Student: The target is a thioredoxin domain-containing protein with this sequence: MRRIVKFEKNDCNPCAMVSDLLDKKGVEYERVNPFDNPEMAVKYRVRSVPTVILFEENKEIKRTIGFKPEEINEIISMI

The starting design is an 80-residue minibinder: DEVEEFFDYLEDVFEILEENEEGPENAALMALVGVKYAPRLLRRVRNKRRFRRRLRRLVERYLSSPRNRELYEKFMRVIQ

Here is the predicted structure of the unmutated complex.
């Protein structure tokens, strides 16, 4: 079972642009603020926001860093 | 290894701060994630002295510039 996790923070324009795209496509996703959950950010080596990761169970399948519509659409197509 | 993951993370973030290529705001947030996590990890490690020494070396190497003073002080507070 696959799920999308978006690493984000408040007051982040690129994060909002990623959410706008995911919302427009009707895709469900988890939101993680690395400051609220530093363990996940460190474990998955998330060094910037926004970062979108596609997981299958606990295994990372693909990630995209920043607002990159083509890469985000590719992740959406892999659900 | 949890400790290695933490130090890999910090080194990546500190390199971004040094290069200033992704904007200081994003990199600063990621460094503060490290400040928040470090005491939690320090409480669990067996060799606390080695952890502190390694962290101190990274902080001194990357955050000694006056522009990083606030981050430097936050990490040094964790290390003591």
């Amino acid at each position: 079972m696959r799920r999308i996790v978006k690493f984000e923070k408040n007051d982040c324009n690129p994060c909002a642009m990623v959410s706008d795209l995911l919302d427009k496509k009707g895709v469900e996703y988890e939101r993680v603020n690395p400051f609220d959950n530093p363990e996940m950010a460190v474990k998955y080596r998330v060094r910037s926001v926004p970062t979108v990761i596609l997981f299958e169970e606990n295994k990372e399948i693909k990630r995209t860093i920043g607002f990159k519509p083509e890469e985000i659409n590719e992740i959406i197509s892999m659900i | 290894d949890e400790v290695e993951e933490f130090f890999d993370y910090l080194e990546d973030v500190f390199e971004i701060l040094e290069e200033n290529e992704e904007g200081p705001e994003n990199a600063a947030l990621m460094a503060l994630v490290g400040v928040k996590y470090a005491p939690r990890l320090l409480r669990r490690v067996r060799n606390k002295r080695r952890f502190r020494r390694r962290l101190r070396r990274l902080v001194e190497r990357y955050l000694s510039s006056p522009r990083n003073r606030e981050l430097y002080e936050k990490f040094m507070r964790v290390i003591q």

Where do they meet?

Tutor: Every structure and outcome here is a prediction, with no experiment behind it. The site combines the target's helical residues P38, E39 and A41 to K43 with its loop residues K9, P34 to D36 and R45 to V49.

From the binder's first helix, Y9 rests on target V42, and D12 forms salt bridges with target R45 and R47. From its second, L29, M30, L32, V33 and K36 cover the hydrophobic patch around target P34 and F35. Binder N26 meets target S48 and V49, while binder Y37 and R40 reach target P38 and E39.

Student: That design is our first incumbent, the one to beat. What happens with F6W, N26M, L32W and R40L?

Tutor: Computed binding goes down sharply, and no reliable pose emerges. Methionine lacks the amide of binder N26, which hydrogen-bonds to the target's V49 backbone, and leucine cannot keep R40's salt bridge with target E39. The tryptophans add bulk near target V42 and F35. Any of these could contribute.

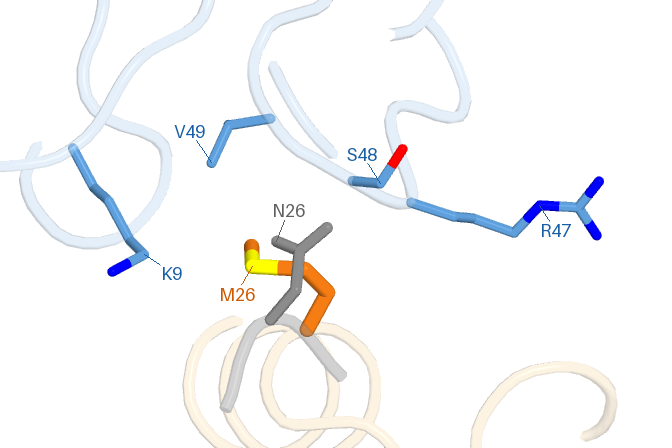
N26M near target K9, R47, S48 and V49, with the old side chain gray, the new one orange and the target's residues blue. Dashes in these pictures mark polar contacts in a single prediction; some don't hold up in repeat predictions, and the text doesn't count them.

Student: How about V13I, G23K, K36I and Y37Q?

Tutor: Computed binding goes up, making this the incumbent. Binder I13 reaches target R47, where valine has no steady contact. I36 gives up lysine's hydrogen bond to the target's F35 backbone but lies against both F35 and P38. Q37 keeps target P38 and E39 while losing V42, and K23, in a loop, has no lasting partner. Better hydrophobic coverage is plausible, though no swap is isolated.

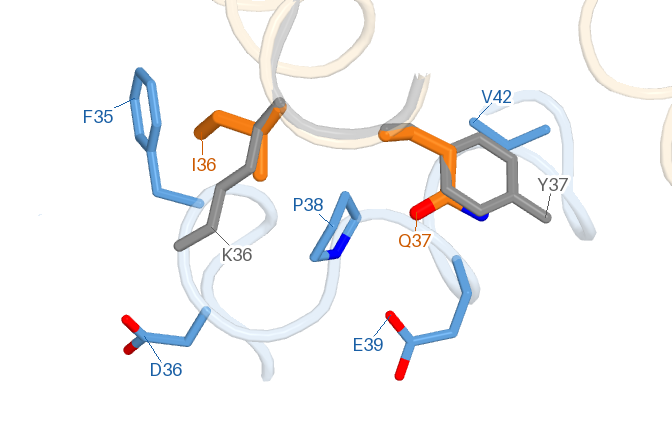
Y37Q and K36I beside target F35, D36, P38, E39 and V42.

Student: What does a round of L29S, L32Q and R40A do?

Tutor: It sends computed binding far down, leaving the pose uncertain. In the incumbent, L29 touches target K9 and F35, L32 grazes F35, and R40 engages target P38 and E39. Giving up hydrophobic surface and a salt bridge together probably leaves the second helix little to hold with.

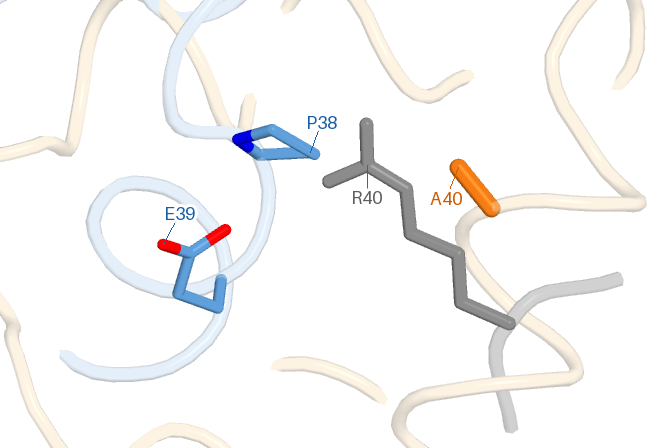
R40A overlaid on the earlier design's pose, near target P38 and E39.

Student: And M30Y alone?

Tutor: Computed binding goes down. Tyrosine keeps methionine's contacts with target P34, R47 and S48, adds F35 and hydrogen-bonds to the V49 backbone. Binder Y9 also gains target R47. These contacts don't explain the decline, and M30 stays.

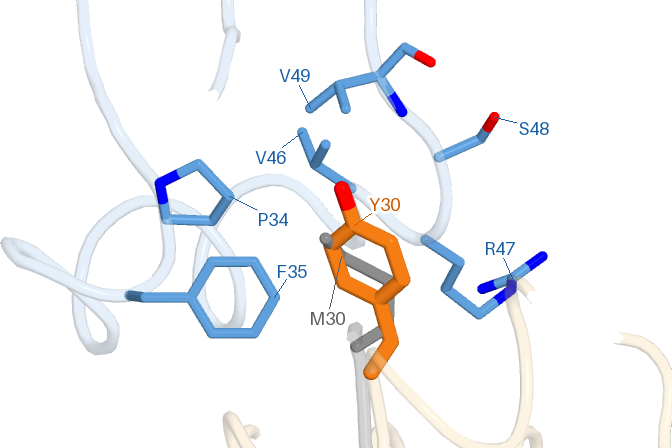
M30Y among target P34, F35, V46, R47, S48 and V49.

Student: What about R40Y?

Tutor: Computed binding goes down a long way. Arginine lies along target P38 and pairs with the negative E39, whereas tyrosine makes no steady contact. This single swap suggests that the position needs arginine's reach and positive charge, consistent with the rounds containing leucine and alanine there.

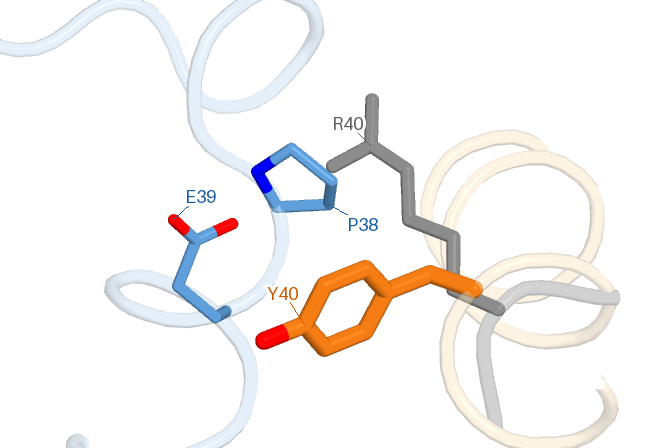
R40Y with target P38 and E39.

Student: Next door in the binder's second helix, how does P39R fare?

Tutor: Up goes computed binding, and R39 joins the incumbent. Neither residue steadily touches the target, although binder Y9 gains a contact with target V46. Proline lacks the backbone hydrogen that a helix uses for bonding, so replacing it may steady the helix carrying Q37 and R40.

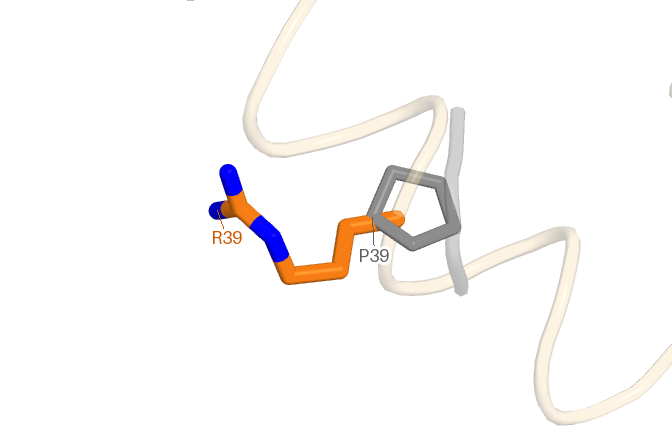
P39R, with no target residue close enough to be drawn.

Student: What follows from F6L?

Tutor: Computed binding goes down steeply, with no dependable pose. Binder F6, initially just brushing target V42, sits against it in this incumbent. Leucine is also hydrophobic, so the ring's size or shape may matter in this setting.

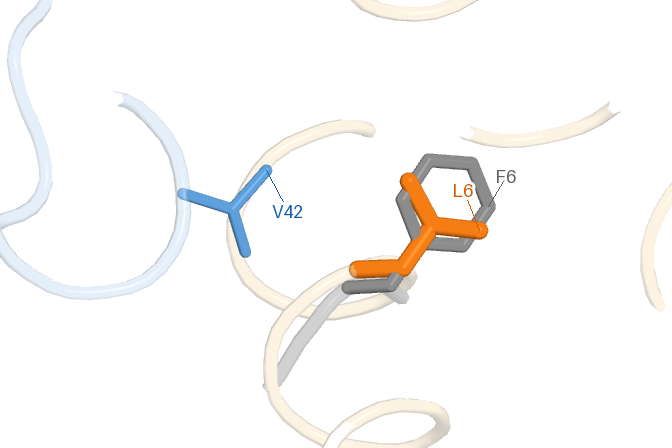
F6L overlaid on the earlier design's pose, beside target V42.

Student: Suppose the swaps are I13Q, I16W, N26W and Q37V.

Tutor: Then computed binding goes down heavily, and the binder cannot be placed with confidence. The incumbent's I13 meets target R47, which I16 barely reaches; its N26 meets target S48, and its Q37 meets target P38 and E39. Two tryptophans might crowd the target's loop, but the other swaps could matter as much.

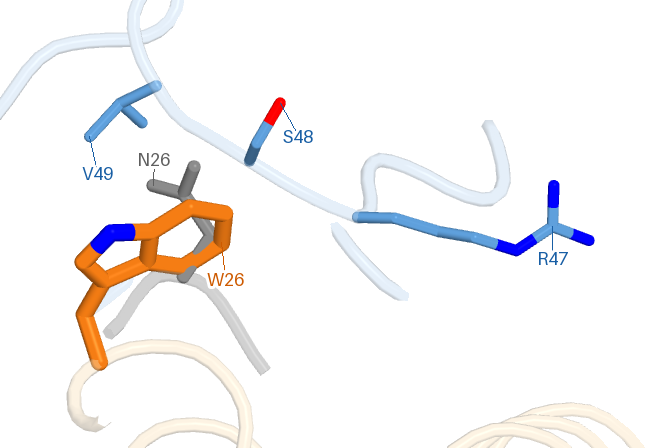
N26W overlaid on the earlier design's pose, near target R47, S48 and V49.

Student: How do F6S, D8L and Y9F work out in the first helix?

Tutor: They take computed binding far down, without a trustworthy pose. Binder Y9 now nestles among target A41, V42, R45 and V46 and hydrogen-bonds to the V46 backbone. Phenylalanine lacks the hydroxyl that probably makes that bond. Serine also removes the ring facing target V42, and leucine removes a negative charge near target R45, so the cause is unresolved.

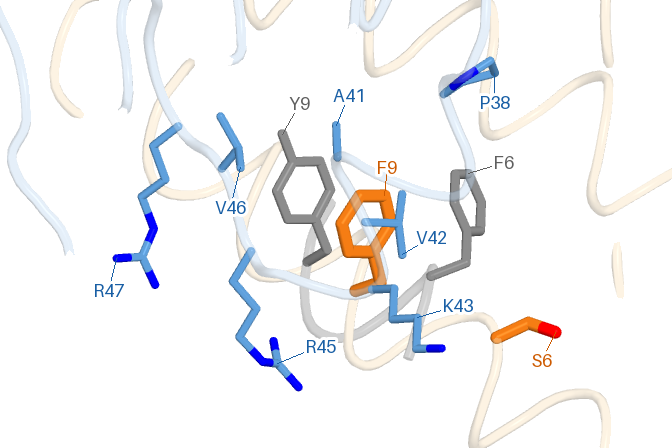
Y9F and F6S overlaid on the earlier design's pose, with target P38, A41, V42, K43, R45, V46 and R47.

Student: Binder Q37 is near target E39. What does Q37K give?

Tutor: Computed binding goes down markedly. Glutamine fits against target P38 and E39, but lysine only skims them despite its complementary charge. Binder F6 also loses target V42, and Y9 loses target A41. A poor fit here seems to disturb the other helix too.

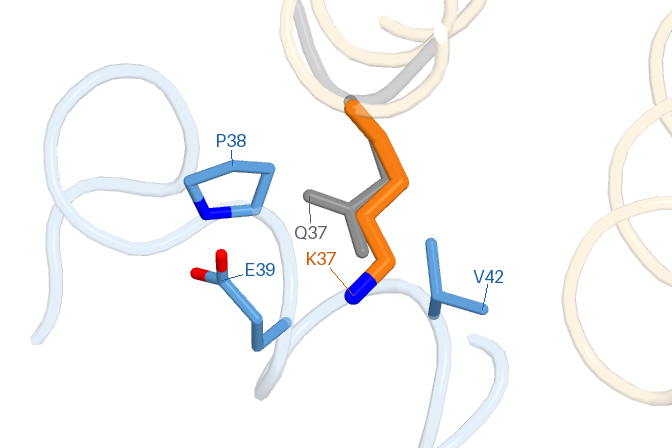
Q37K near target P38, E39 and V42.

Student: And the round with F14L, L32F and N68D?

Tutor: Computed binding goes up, and all three enter the incumbent. Where L32 only grazes target F35, F32 settles against it, bringing two aromatic rings together. Binder positions 14 and 68 have no steady target contact before or after. The ring is the most visible explanation, but indirect effects from those two remain possible.

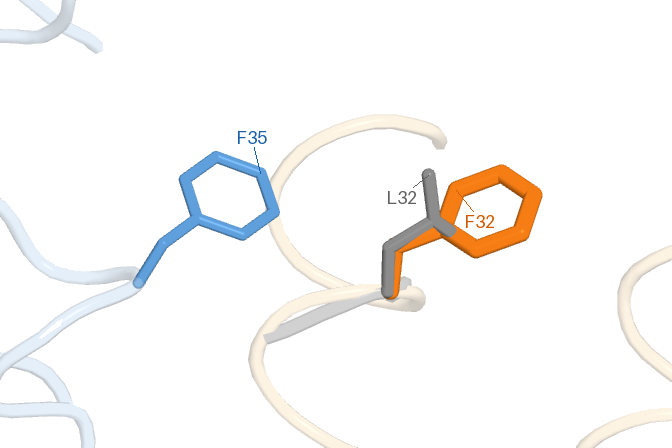
L32F beside target F35.

Student: What comes of D8E, E15R and E60D?

Tutor: This round brings computed binding down. The longer E8 forms a salt bridge with target R45, which D8 hardly reaches, while binder positions 15 and 60 stay off the interface. The contacts leave the loss unexplained, and the incumbent stands.

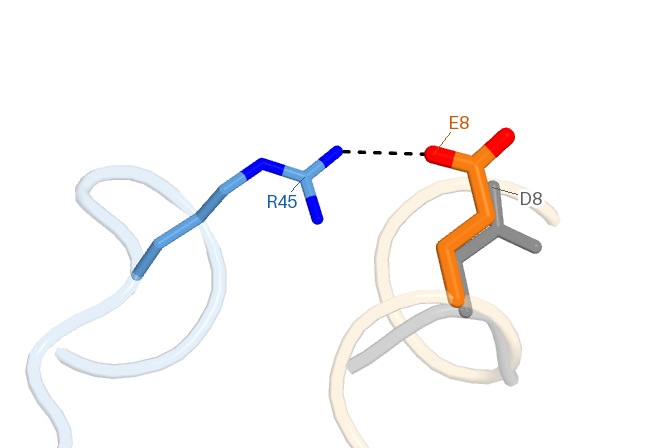
D8E beside target R45.

Student: What about E5Y, L29W, M30V and V33L?

Tutor: Computed binding goes down drastically, and no convincing pose remains. Binder E5 is peripheral, but L29, M30 and V33 together cover target K9, P34, F35, P38 and R47. Their replacements are still hydrophobic, which suggests that shape matters on this patch as well.

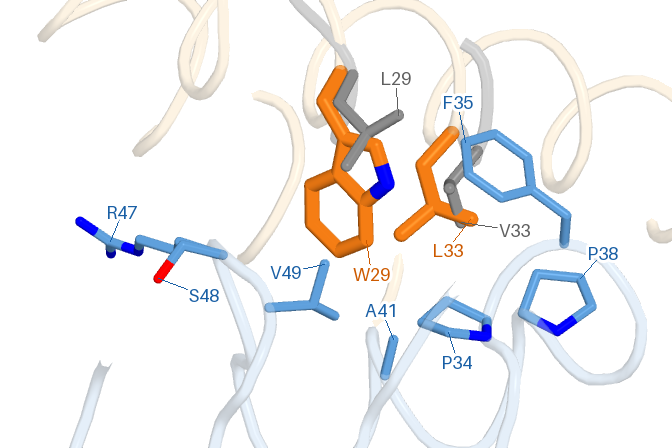
L29W and V33L overlaid on the earlier design's pose, with target P34, F35, P38, A41, R47, S48 and V49.

Student: How do F6L and D8E behave together with P24W?

Tutor: Computed binding goes down, though not steeply. Here L6 keeps the contact with target V42, E8 bridges to target R45, and position 24 stays out of contact. Binder E5 gains target K43, and Q37 hydrogen-bonds to the target's E39 backbone. Leucine can evidently reach V42 in this background, and the contacts don't account for the decline.

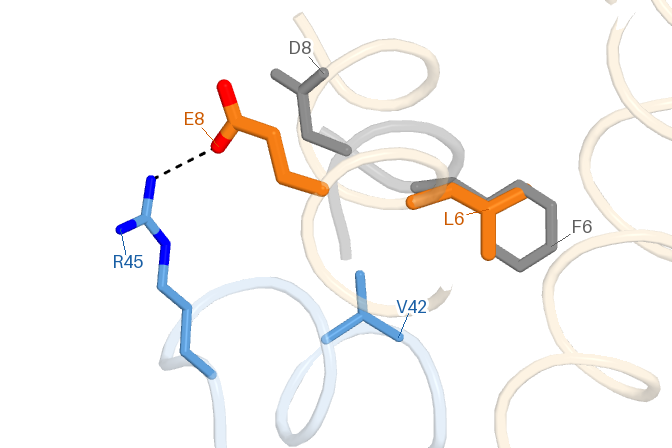
F6L and D8E with target V42 and R45.

Student: What does I16R do?

Tutor: It drives computed binding far down. Isoleucine scarcely meets target R47, whereas arginine presses against it, putting two positive charges close together. Repulsion is the likely cause.

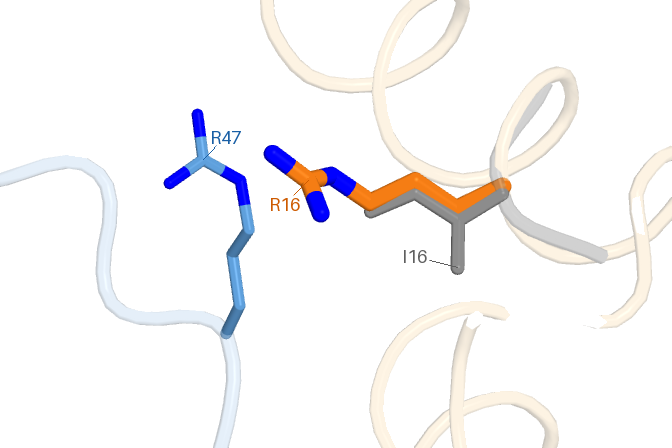
I16R beside target R47.

Student: And E2A, N26R, M30R and F32M?

Tutor: Computed binding goes down by a wide margin, with the pose unresolved. Binder N26 touches target S48, and M30 touches target P34 and R47, so arginines there may be crowded or repelled by R47. F32M also removes the ring against target F35, while E2A alters only a marginal contact with target E39.

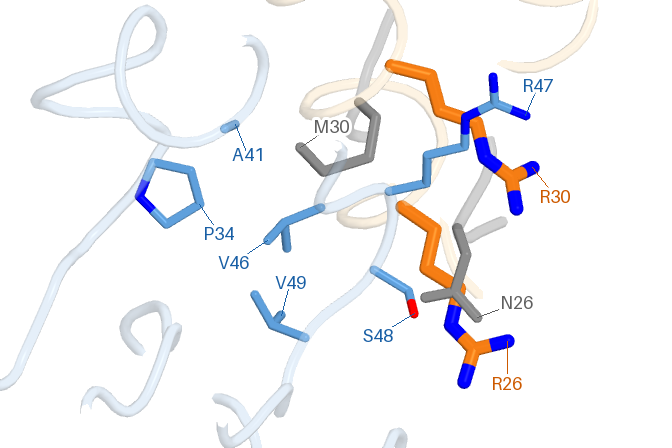
M30R and N26R near target P34, A41, V46, R47, S48 and V49.

Student: How does Q37R turn out?

Tutor: Computed binding goes down sharply, and there is no reliable pose to compare with glutamine's contacts at target P38 and E39. Together with Q37K, this suggests that long, positive side chains fit poorly here, even with an acidic residue nearby.

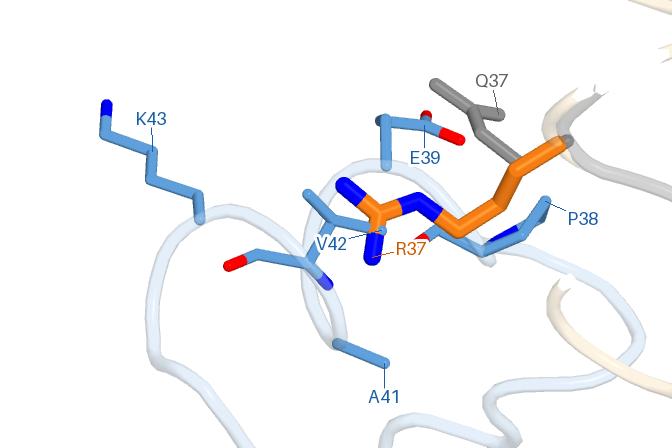
Q37R overlaid on the earlier design's pose, with target P38, E39, A41, V42 and K43.

Student: Which design comes out best overall?

Tutor: The incumbent carrying V13I, F14L, G23K, L32F, K36I, Y37Q, P39R and N68D. Its computed binding is far above the start's, and its interface is predicted with confidence. Its sequence is: DEVEEFFDYLEDILEILEENEEKPENAALMAFVGVIQARRLLRRVRNKRRFRRRLRRLVERYLSSPRDRELYEKFMRVIQ

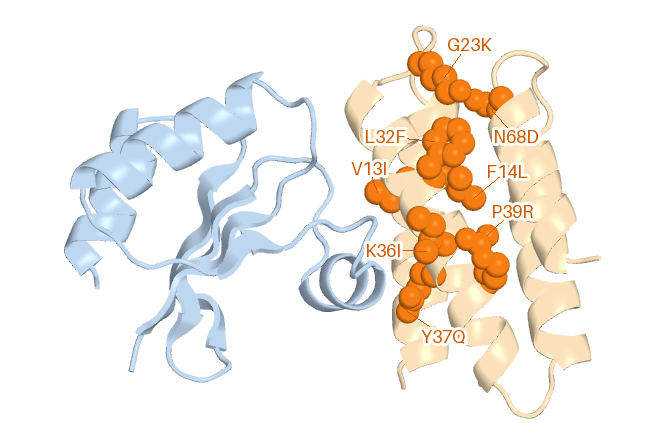
The whole final complex, with the target pale blue, the binder pale orange and the side chains that differ from the start as orange spheres.

Student: So what does this target want from a binder?

Tutor: The predictions favor a closely fitted hydrophobic face over target P34, F35 and P38, supplied by binder L29, M30, V33, I36 and the aromatic F32. Beside it, they favor a neutral glutamine at binder position 37 and arginine at 40, which in the best design lies along target P38, pairs with E39 and hydrogen-bonds to the D36 backbone. That helix also does better with arginine than proline at 39.

On the first helix, they favor aromatic F6 against target V42, and Y9 with its hydrogen bond to the target's V46 backbone. Acidic D12 pairs with target R45 and R47, and hydrophobic I13 supports the R47 contact. Nearby, the binder's small, polar N26 meets target S48.

They disfavor positive charge at binder position 16, next to target R47, as well as lysine or arginine at 37 and the loss of R40. Extra bulk at 26, 29 and 33 looks risky too, though it appears only in combined swaps. Added contacts alone are no guide, as M30Y shows by gaining them while computed binding goes down.